User: The target is an antibiotic biosynthesis monooxygenase from Bacillaceae.

Target sequence: MITVLFEYKFEKKFLEDFKSRLKKSADPKFNSEPSNIGMNFMQREDEQNYYINLFIKYRSIEEYEERTRFERSQVEWNETWFSNDITHELLSVTIWKDFSPMS

Starting nanobody, numbered sequentially along the chain: EVQLVESGGGVVQPGRSLRLSCAASGFDISAYFMHWVRQAPGKGLEWIGNIYSPNQIKYNPSLKSLVTISRDDSTNTLYLQMNSLRAEDTAIYYCARGFGLDPNNIRGFDYWGKGTLVTVSS

Predicted structure:
Amino acid sequence: MITVLFEYKFEKKFLEDFKSRLKKSADPKFNSEPSNIGMNFMQREDEQNYYINLFIKYRSIEEYEERTRFERSQVEWNETWFSNDITHELLSVTIWKDFSPMS
Amino acid sequence: EVQLVESGGGVVQPGRSLRLSCAASGFDISAYFMHWVRQAPGKGLEWIGNIYSPNQIKYNPSLKSLVTISRDDSTNTLYLQMNSLRAEDTAIYYCARGFGLDPNNIRGFDYWGKGTLVTVSS
Repeated sequence: MITVLFEYKFEKKFLEDFKSRLKKSADPKFNSEPSNIGMNFMQREDEQNYYINLFIKYRSIEEYEERTRFERSQVEWNETWFSNDITHELLSVTIWKDFSPMS
Repeated sequence: EVQLVESGGGVVQPGRSLRLSCAASGFDISAYFMHWVRQAPGKGLEWIGNIYSPNQIKYNPSLKSLVTISRDDSTNTLYLQMNSLRAEDTAIYYCARGFGLDPNNIRGFDYWGKGTLVTVSS
């Protein structure tokens, strides 16, 4: 079990654009099954920007990579997240494991 | 096992172009930020740029007019196109896997290739 953290940044005026892309990418045709195991959004802001931390749980690194390759093979996915008209920036992608301090 | 293998280096004349390849195995490059870095003889590491997607590519501002980064997810291969090469572009060129957009934070790069030597010489 792993969690992948995606860190996004965008100017506040583009909040609705970012939400629209999230809604498009949630369409069942994209088969978001790995994202449905554990997906969580957290936000913070400064005077000009929103920052969104997206935490997605996967069963393994291999499933994260396979899921990513499947997403990238779809034209509509790439148009939603990687087109020339995106208004957000992806700051980082990091891979996390649960830490068990009592075990 | 994660491996990165650079190729395409060699001796080239000034003004020529060269395309370097980085073959990745043991992981899918589409899931990571991938970087090019170079080291000239007797110098420190110089970050060239990174790619996360066809439209999320960043370059070292001093090099952006000289280089183009691309990748082919179907062959799991990262590319560096270099144009109008000069003697100062003589270096070992590395590809690396990383976790972000910090262009000078090599501490975030967890796997590196062994490098490919490019010598620009008349």

Reply: Every structure and outcome here is a computed prediction, with no binding measurements behind it.

User: The first candidate changes S to W at position 53 of the binder, in CDR2, where the serine rests against target F82. Does that improve or worsen binding?

Reply: Neither; the prediction looks neutral. The tryptophan keeps F82 and also reaches target R72 and N78, but the extra contact brings no clear benefit. The starting design remains the reference.

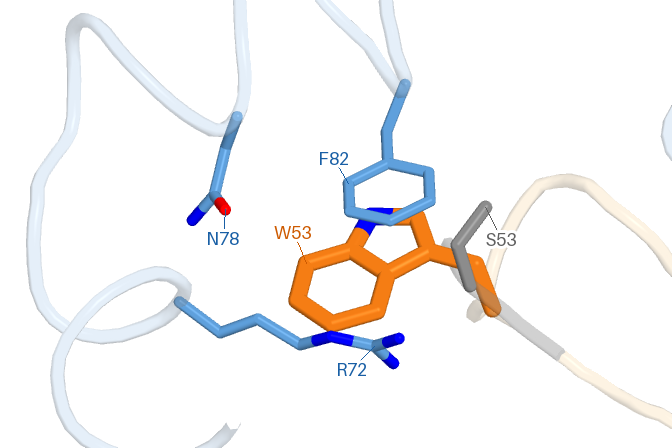
S to W at position 53, with the old side chain gray, the new one orange, and target R72, N78 and F82 blue. Here and below, any dashes link polar atoms that lie close in one sampled model; the text counts only contacts that most of the models share.

User: In CDR1, S30 has a backbone hydrogen bond with target R72, while A31 has one with Y64 and lies against Y64, E65 and T68. With S to G at position 30 and A to I at position 31, is the complex more or less stable?

Reply: More stable, as modelled, so this becomes the reference. G30 keeps its bond, I31 sits against target E65, T68 and R72, and binder Y52 gains contact with R72. Isoleucine may cover this helix more fully, though neither change is tested alone.

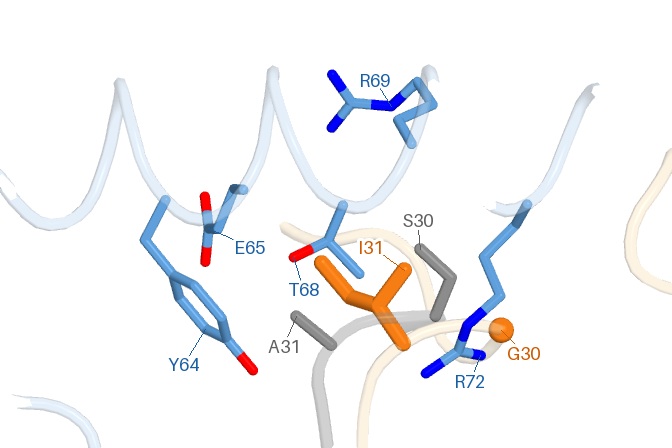
S to G at position 30 and A to I at position 31, beside target Y64, E65, T68 and R72.

User: Binder S53 touches target F82, and F99 in CDR3 touches V93 and T94, pairing backbones with V93. What are S to R at position 53 and F to N at position 99 likely to do to binding?

Reply: Likely nothing, by the prediction, and the reference stands. R53 adds contact with target R72 but brings two positive charges together. N99 loses the packing against V93 yet keeps the backbone bond, which needs no aromatic ring.

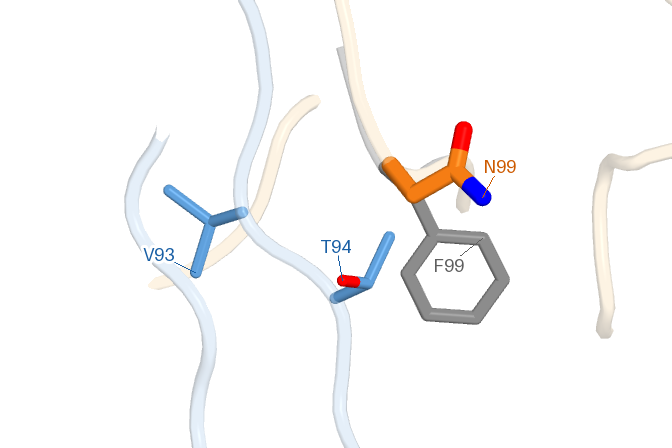
F to N at position 99, beside target V93 and T94.

User: Binder Y32 hydrogen-bonds to target E65, and N55 to the backbone of F82. L101 leans on target E89 and L91, pairing backbones with L91. Is Y to E at position 32, N to V at position 55 and L to I at position 101 worth pursuing?

Reply: No, it is predicted to bind worse. E32 puts a negative charge beside target E65, V55 trades its hydrogen bond for contact with F82 and S83, and I101 loses E89. Repulsion and the missing hydrogen bonds are plausible causes.

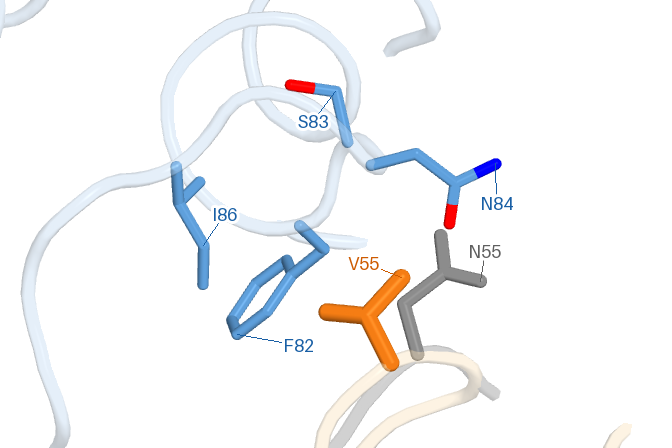
N to V at position 55, near target F82, S83, N84 and I86.

User: Binder I31 meets target E65, T68 and R72, Q56 meets I86, and F99 meets V93 and T94. Do I to L at position 31, Q to M at position 56 and F to L at position 99 improve or worsen binding?

Reply: They worsen predicted binding. L31 keeps the same partners, M56 shifts to target F82 and L90, and L99 stops packing against V93. The contacts single out no one cause.

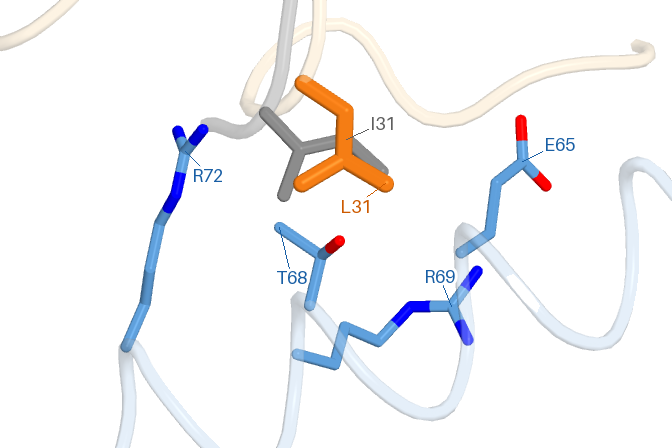
I to L at position 31, beside target E65, T68, R69 and R72.

User: Binder Y52 hydrogen-bonds to target R72 and nestles among R72, F82, L90 and V93. Y32 bonds to target E65, and F99 lies along V93 and T94. How stable is the complex with Y to H at position 32, Y to L at position 52 and F to T at position 99?

Reply: Far less stable in the prediction, with no reliable placement of the binder from which to read contacts. Replacing three large aromatic side chains together may remove too much of the binding surface.

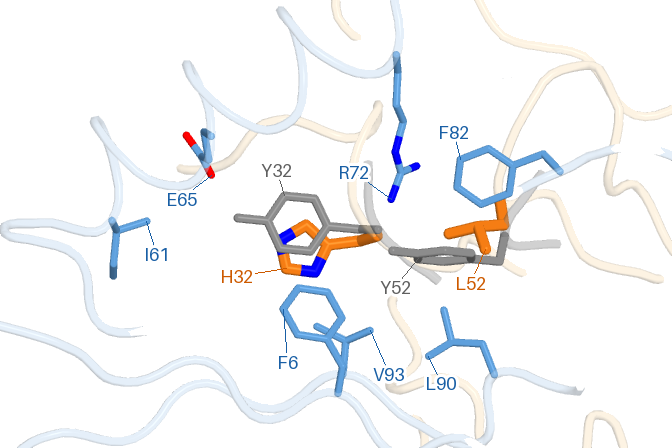
Y to L at position 52 and Y to H at position 32, with target E65, R72, F82, L90 and V93.

User: Binder Y52 spans target R72, F82, L90 and V93, K58 forms a salt bridge with E89, and L101 pairs with L91. What are Y to W at position 52, K to S at position 58 and L to Y at position 101 likely to do?

Reply: They are expected to diminish binding greatly. W52 loses the R72 hydrogen bond and the V93 contact, S58 has no lasting partner, and Y101 only grazes target L91 and S92. Losing several polar anchors at once probably explains the drop.

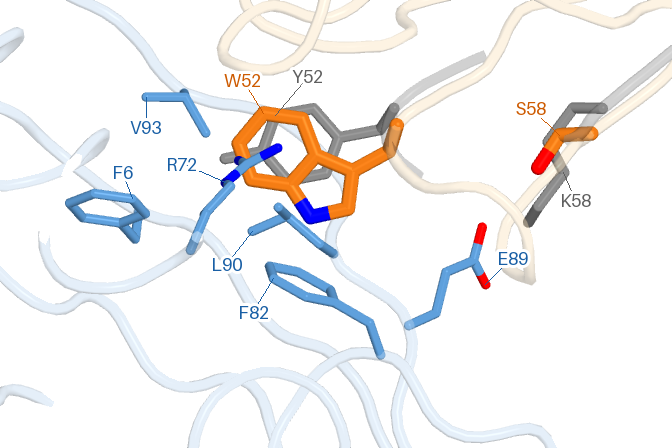
Y to W at position 52 and K to S at position 58, with target R72, F82, E89, L90 and V93.

User: Binder D28 and K58 form salt bridges with target R69 and E89 respectively, and N55 bonds to the F82 backbone. Is D to E at position 28, N to L at position 55 and K to H at position 58 worth pursuing?

Reply: No, computed binding is worse. E28 preserves its bridge, but H58 loses target E89, and L55 rests on S83 and N84 with a side chain that cannot hydrogen-bond. Those two losses seem the likelier causes.

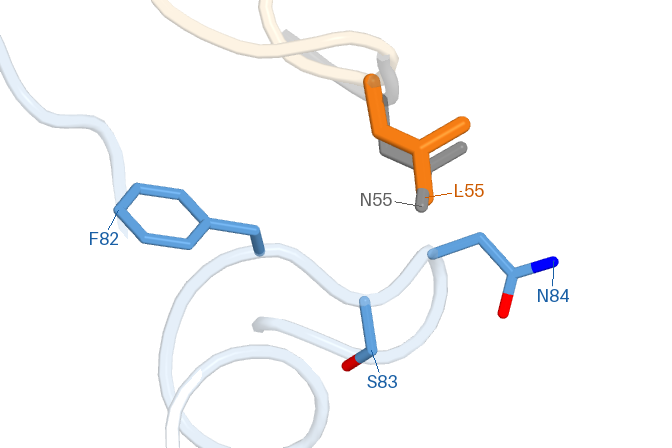
N to L at position 55, near target F82, S83 and N84.

User: Binder Y52 spans target R72, F82, L90 and V93, S53 touches F82, and F99 touches V93 and T94. Do Y to D at position 52, S to N at position 53 and F to L at position 99 improve or worsen binding?

Reply: They worsen it sharply in the prediction, which settles on no dependable arrangement. A short, charged aspartate probably suits the greasy patch beneath Y52 poorly, although the other changes may contribute.

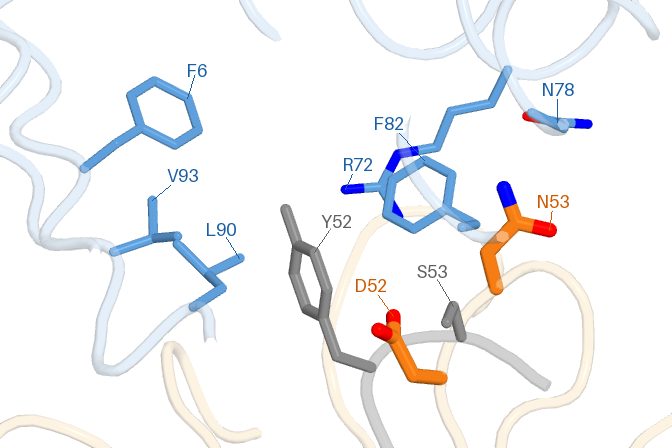
Y to D at position 52 and S to N at position 53, with target R72, F82, L90 and V93.

User: Binder G30 bonds to target R72, I31 touches E65, T68 and R72, and F33 covers L90, S92 and V93. With G to A at position 30, I to L at position 31 and F to M at position 33, is the complex more or less stable?

Reply: Less stable, as modelled. A30 keeps its bond, while L31 swaps target R72 for R69 and gains a backbone bond with Y64. M33 loses target V93, and binder F99 loses its backbone bond there, suggesting that the ring at 33 helps seat the binder on this strand.

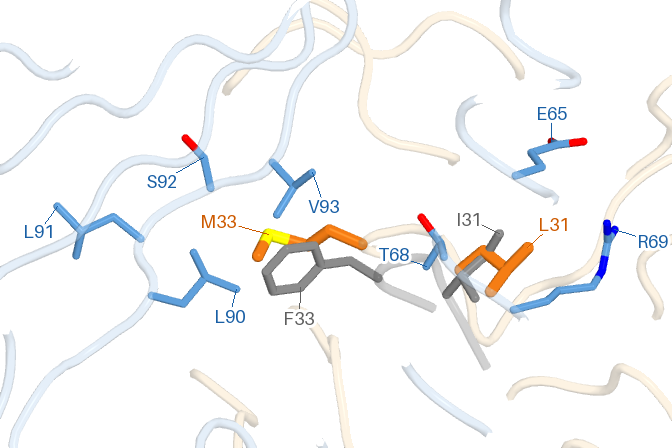
I to L at position 31 and F to M at position 33, with target E65, T68, R69, L90, S92 and V93.

User: Binder F99 lies along target V93 and T94, while N105 has no consistent partner. What are F to L at position 99 and N to D at position 105 likely to do?

Reply: Likely diminish binding, the prediction says. L99 keeps the backbone bond and T94 but stops packing against V93, binder L101 loses target E89, and D105 stays unengaged. Asparagine at 99 loses the same V93 packing in a neutral candidate, so that alone is an unconvincing explanation.

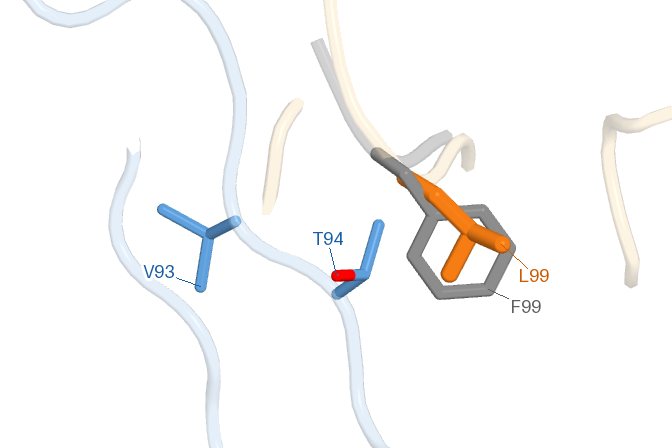
F to L at position 99, beside target V93 and T94.

User: Binder L101 touches target E89 and L91 and pairs backbones with L91. Is L to F at position 101 worth pursuing?

Reply: Yes, it is predicted to bind better and becomes the reference. F101 only brushes target L91 and loses the backbone bond, while binder I31 gains target Y64. The local contacts do not explain the improvement.

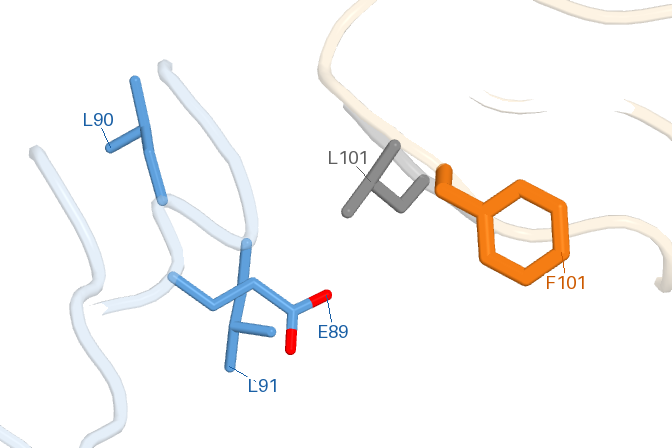
L to F at position 101, near target E89, L90 and L91.

User: Binder S53 still rests on target F82. Does S to V at position 53 improve or worsen binding?

Reply: Neither; it is modelled as neutral, so serine stays. Valine keeps F82, while binder N55 and Q56 let go of target S83 and I86, suggesting those loop contacts matter little.

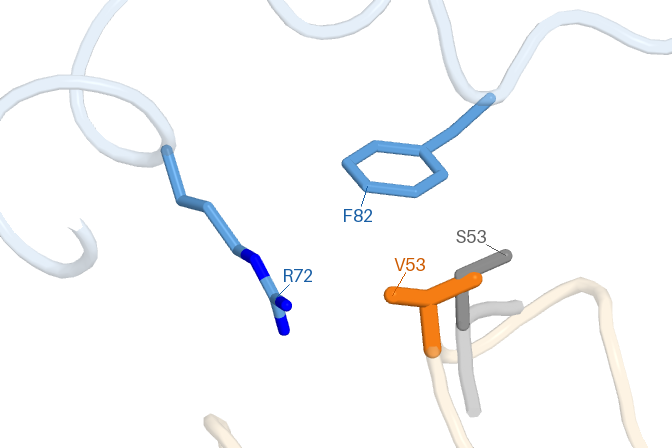
S to V at position 53, beside target R72 and F82.

User: Binder I31 touches target Y64, E65 and T68, and S53 touches F82. N55 bonds to the target's F82 backbone and meets S83 and N84. How stable is the complex with I to Y at position 31, S to L at position 53 and N to L at position 55?

Reply: Far less stable, as computed, with no trustworthy binding geometry. Tyrosine may crowd the helix while leucine at 55 removes a hydrogen bond, but the effects cannot be separated.

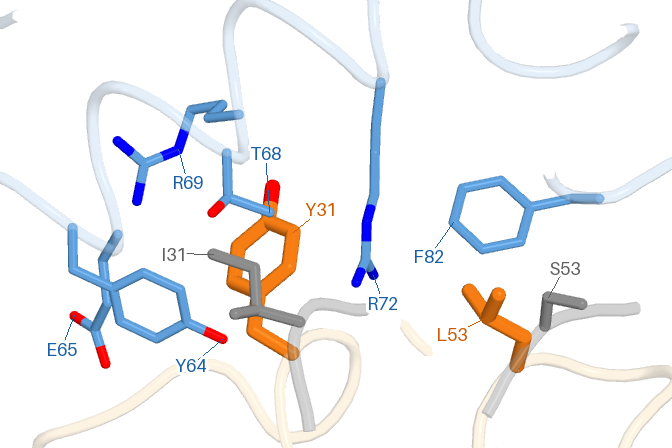
I to Y at position 31 and S to L at position 53, with target Y64, E65, T68, R72 and F82.

User: Binder F99 now touches target T94 and pairs backbones with V93. What is F to P at position 99 likely to do?

Reply: It is expected to enhance binding, and it joins the reference. P99 keeps T94, though the V93 bond is absent. With no new contact to credit, one possibility is that proline's rigid ring holds CDR3 in a favorable shape.

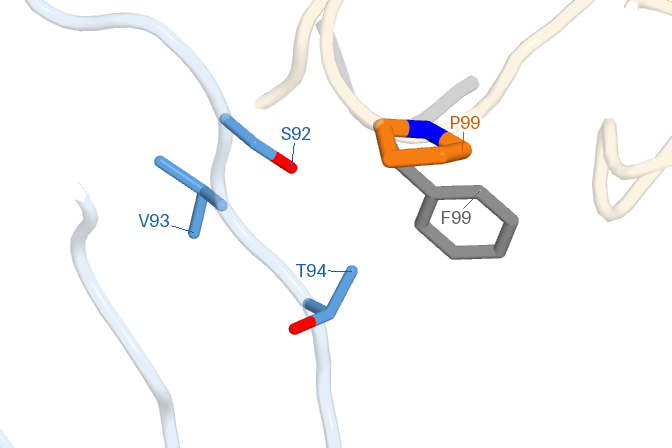
F to P at position 99, beside target S92, V93 and T94.

User: In this reference, binder S53 again touches target F82. Is S to V at position 53 worth pursuing here?

Reply: Not for binding, which is predicted to be unchanged. V53 keeps F82, and binder N55 gains a bond to target N84, perhaps offsetting binder Q56's loss of target W81 and I86.

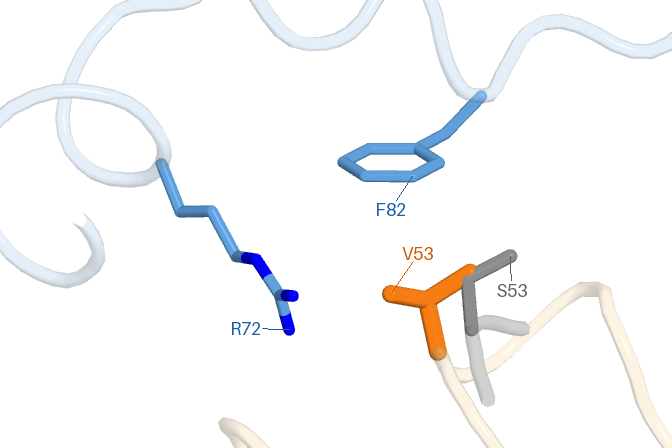
S to V at position 53, with target R72 and F82.

User: Binder R107 has no persistent target contact, and S53 touches F82 on the target. Does S to V at position 53 with R to S at position 107 improve or worsen binding?

Reply: Neither, by the prediction, so neither change is kept. V53 holds F82 and S107 stays unengaged, consistent with position 107 lying outside the interface.

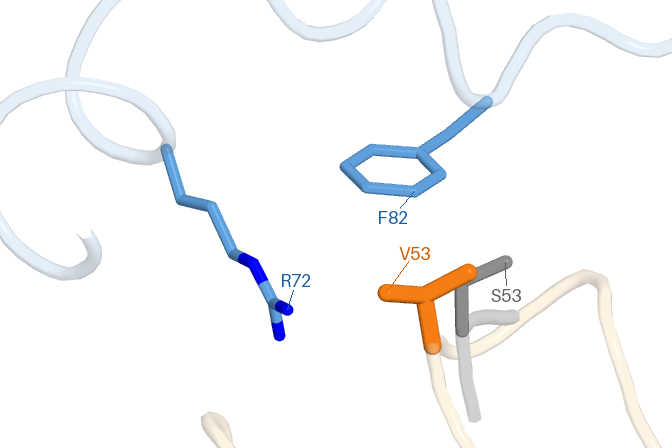
S to V at position 53, next to target R72 and F82.

User: Binder D28 bridges to target R69, and I31 lies against E65 and T68. With D to E at position 28 and I to F at position 31, is the complex more or less stable?

Reply: Less stable, as modelled. E28 keeps the bridge, and F31 adds target R69, R72 and a backbone bond with Y64. However, binder Y32, Y52 and S53 lose packing against target E65, R72 and F82 respectively, so the bulky ring may displace its neighbors.

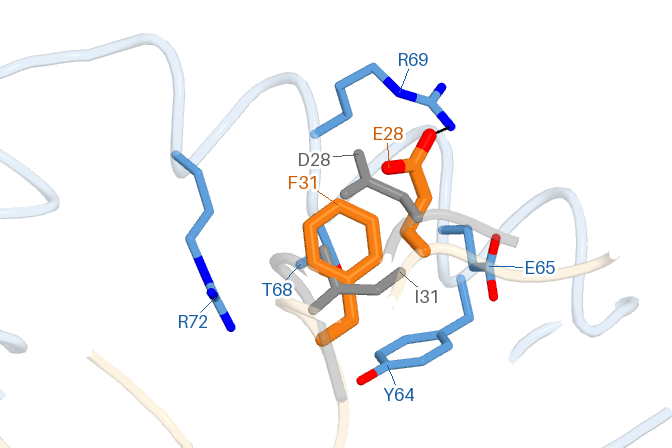
I to F at position 31 and D to E at position 28, with target Y64, E65, T68, R69 and R72.

User: Binder G30 has a backbone bond with target R72, S53 touches F82, and G108 has no regular partner. What are G to T at position 30, S to V at position 53 and G to D at position 108 likely to do?

Reply: Likely enhance binding, according to the prediction, and all three are kept. T30 retains its bond, V53 reaches both R72 and F82, and binder P99 pairs backbones with target V93. D108 remains unengaged. Valine alone is neutral, so the gain presumably involves at least one of the other changes.

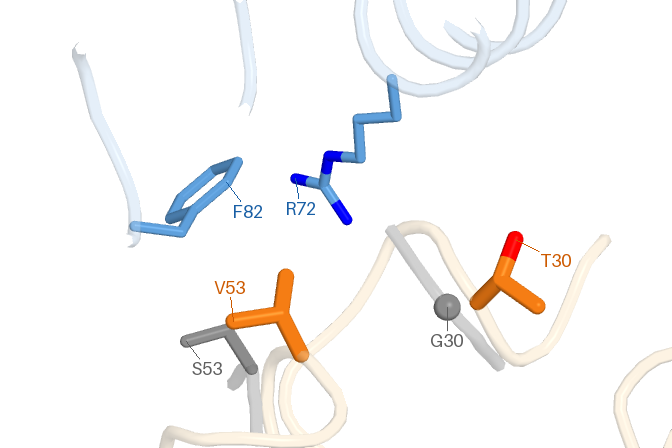
S to V at position 53 and G to T at position 30, beside target R72 and F82.

User: Which design is best overall?

Reply: That last candidate, which is predicted to bind far better than the start. It carries T30, I31, V53, P99, F101 and D108.

Final sequence: EVQLVESGGGVVQPGRSLRLSCAASGFDITIYFMHWVRQAPGKGLEWIGNIYVPNQIKYNPSLKSLVTISRDDSTNTLYLQMNSLRAEDTAIYYCARGPGFDPNNIRDFDYWGKGTLVTVSS

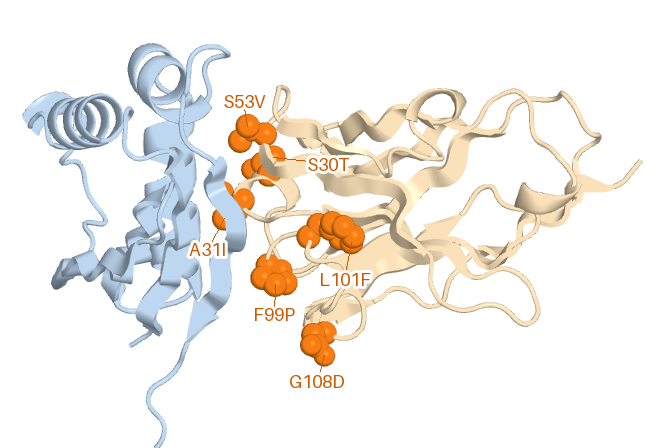
The final complex, with the target pale blue, the binder pale orange, and side chains that differ from the start as orange spheres.

User: What does this target want from a binder?

Reply: The predictions favor an aromatic center with polar anchors around it. Binder Y52 covers target F82, L90 and V93 while bonding to R72, and F33 covers L90 and V93. Around them, acidic D28 pairs with target R69, basic K58 with E89, and Y32 and N55 hydrogen-bond to E65 and the F82 backbone. Candidates replacing these binder residues all fare worse, especially at 52, though always with other changes present.

The predictions also favor isoleucine at 31 against the helix, proline at 99 beside the strand, and phenylalanine at 101 despite its lack of lasting contact. Position 53 tolerates varied side chains. They argue against large rings or leucine at 31, a negative charge at 32, and purely hydrophobic side chains at 55, again on the evidence of combined changes.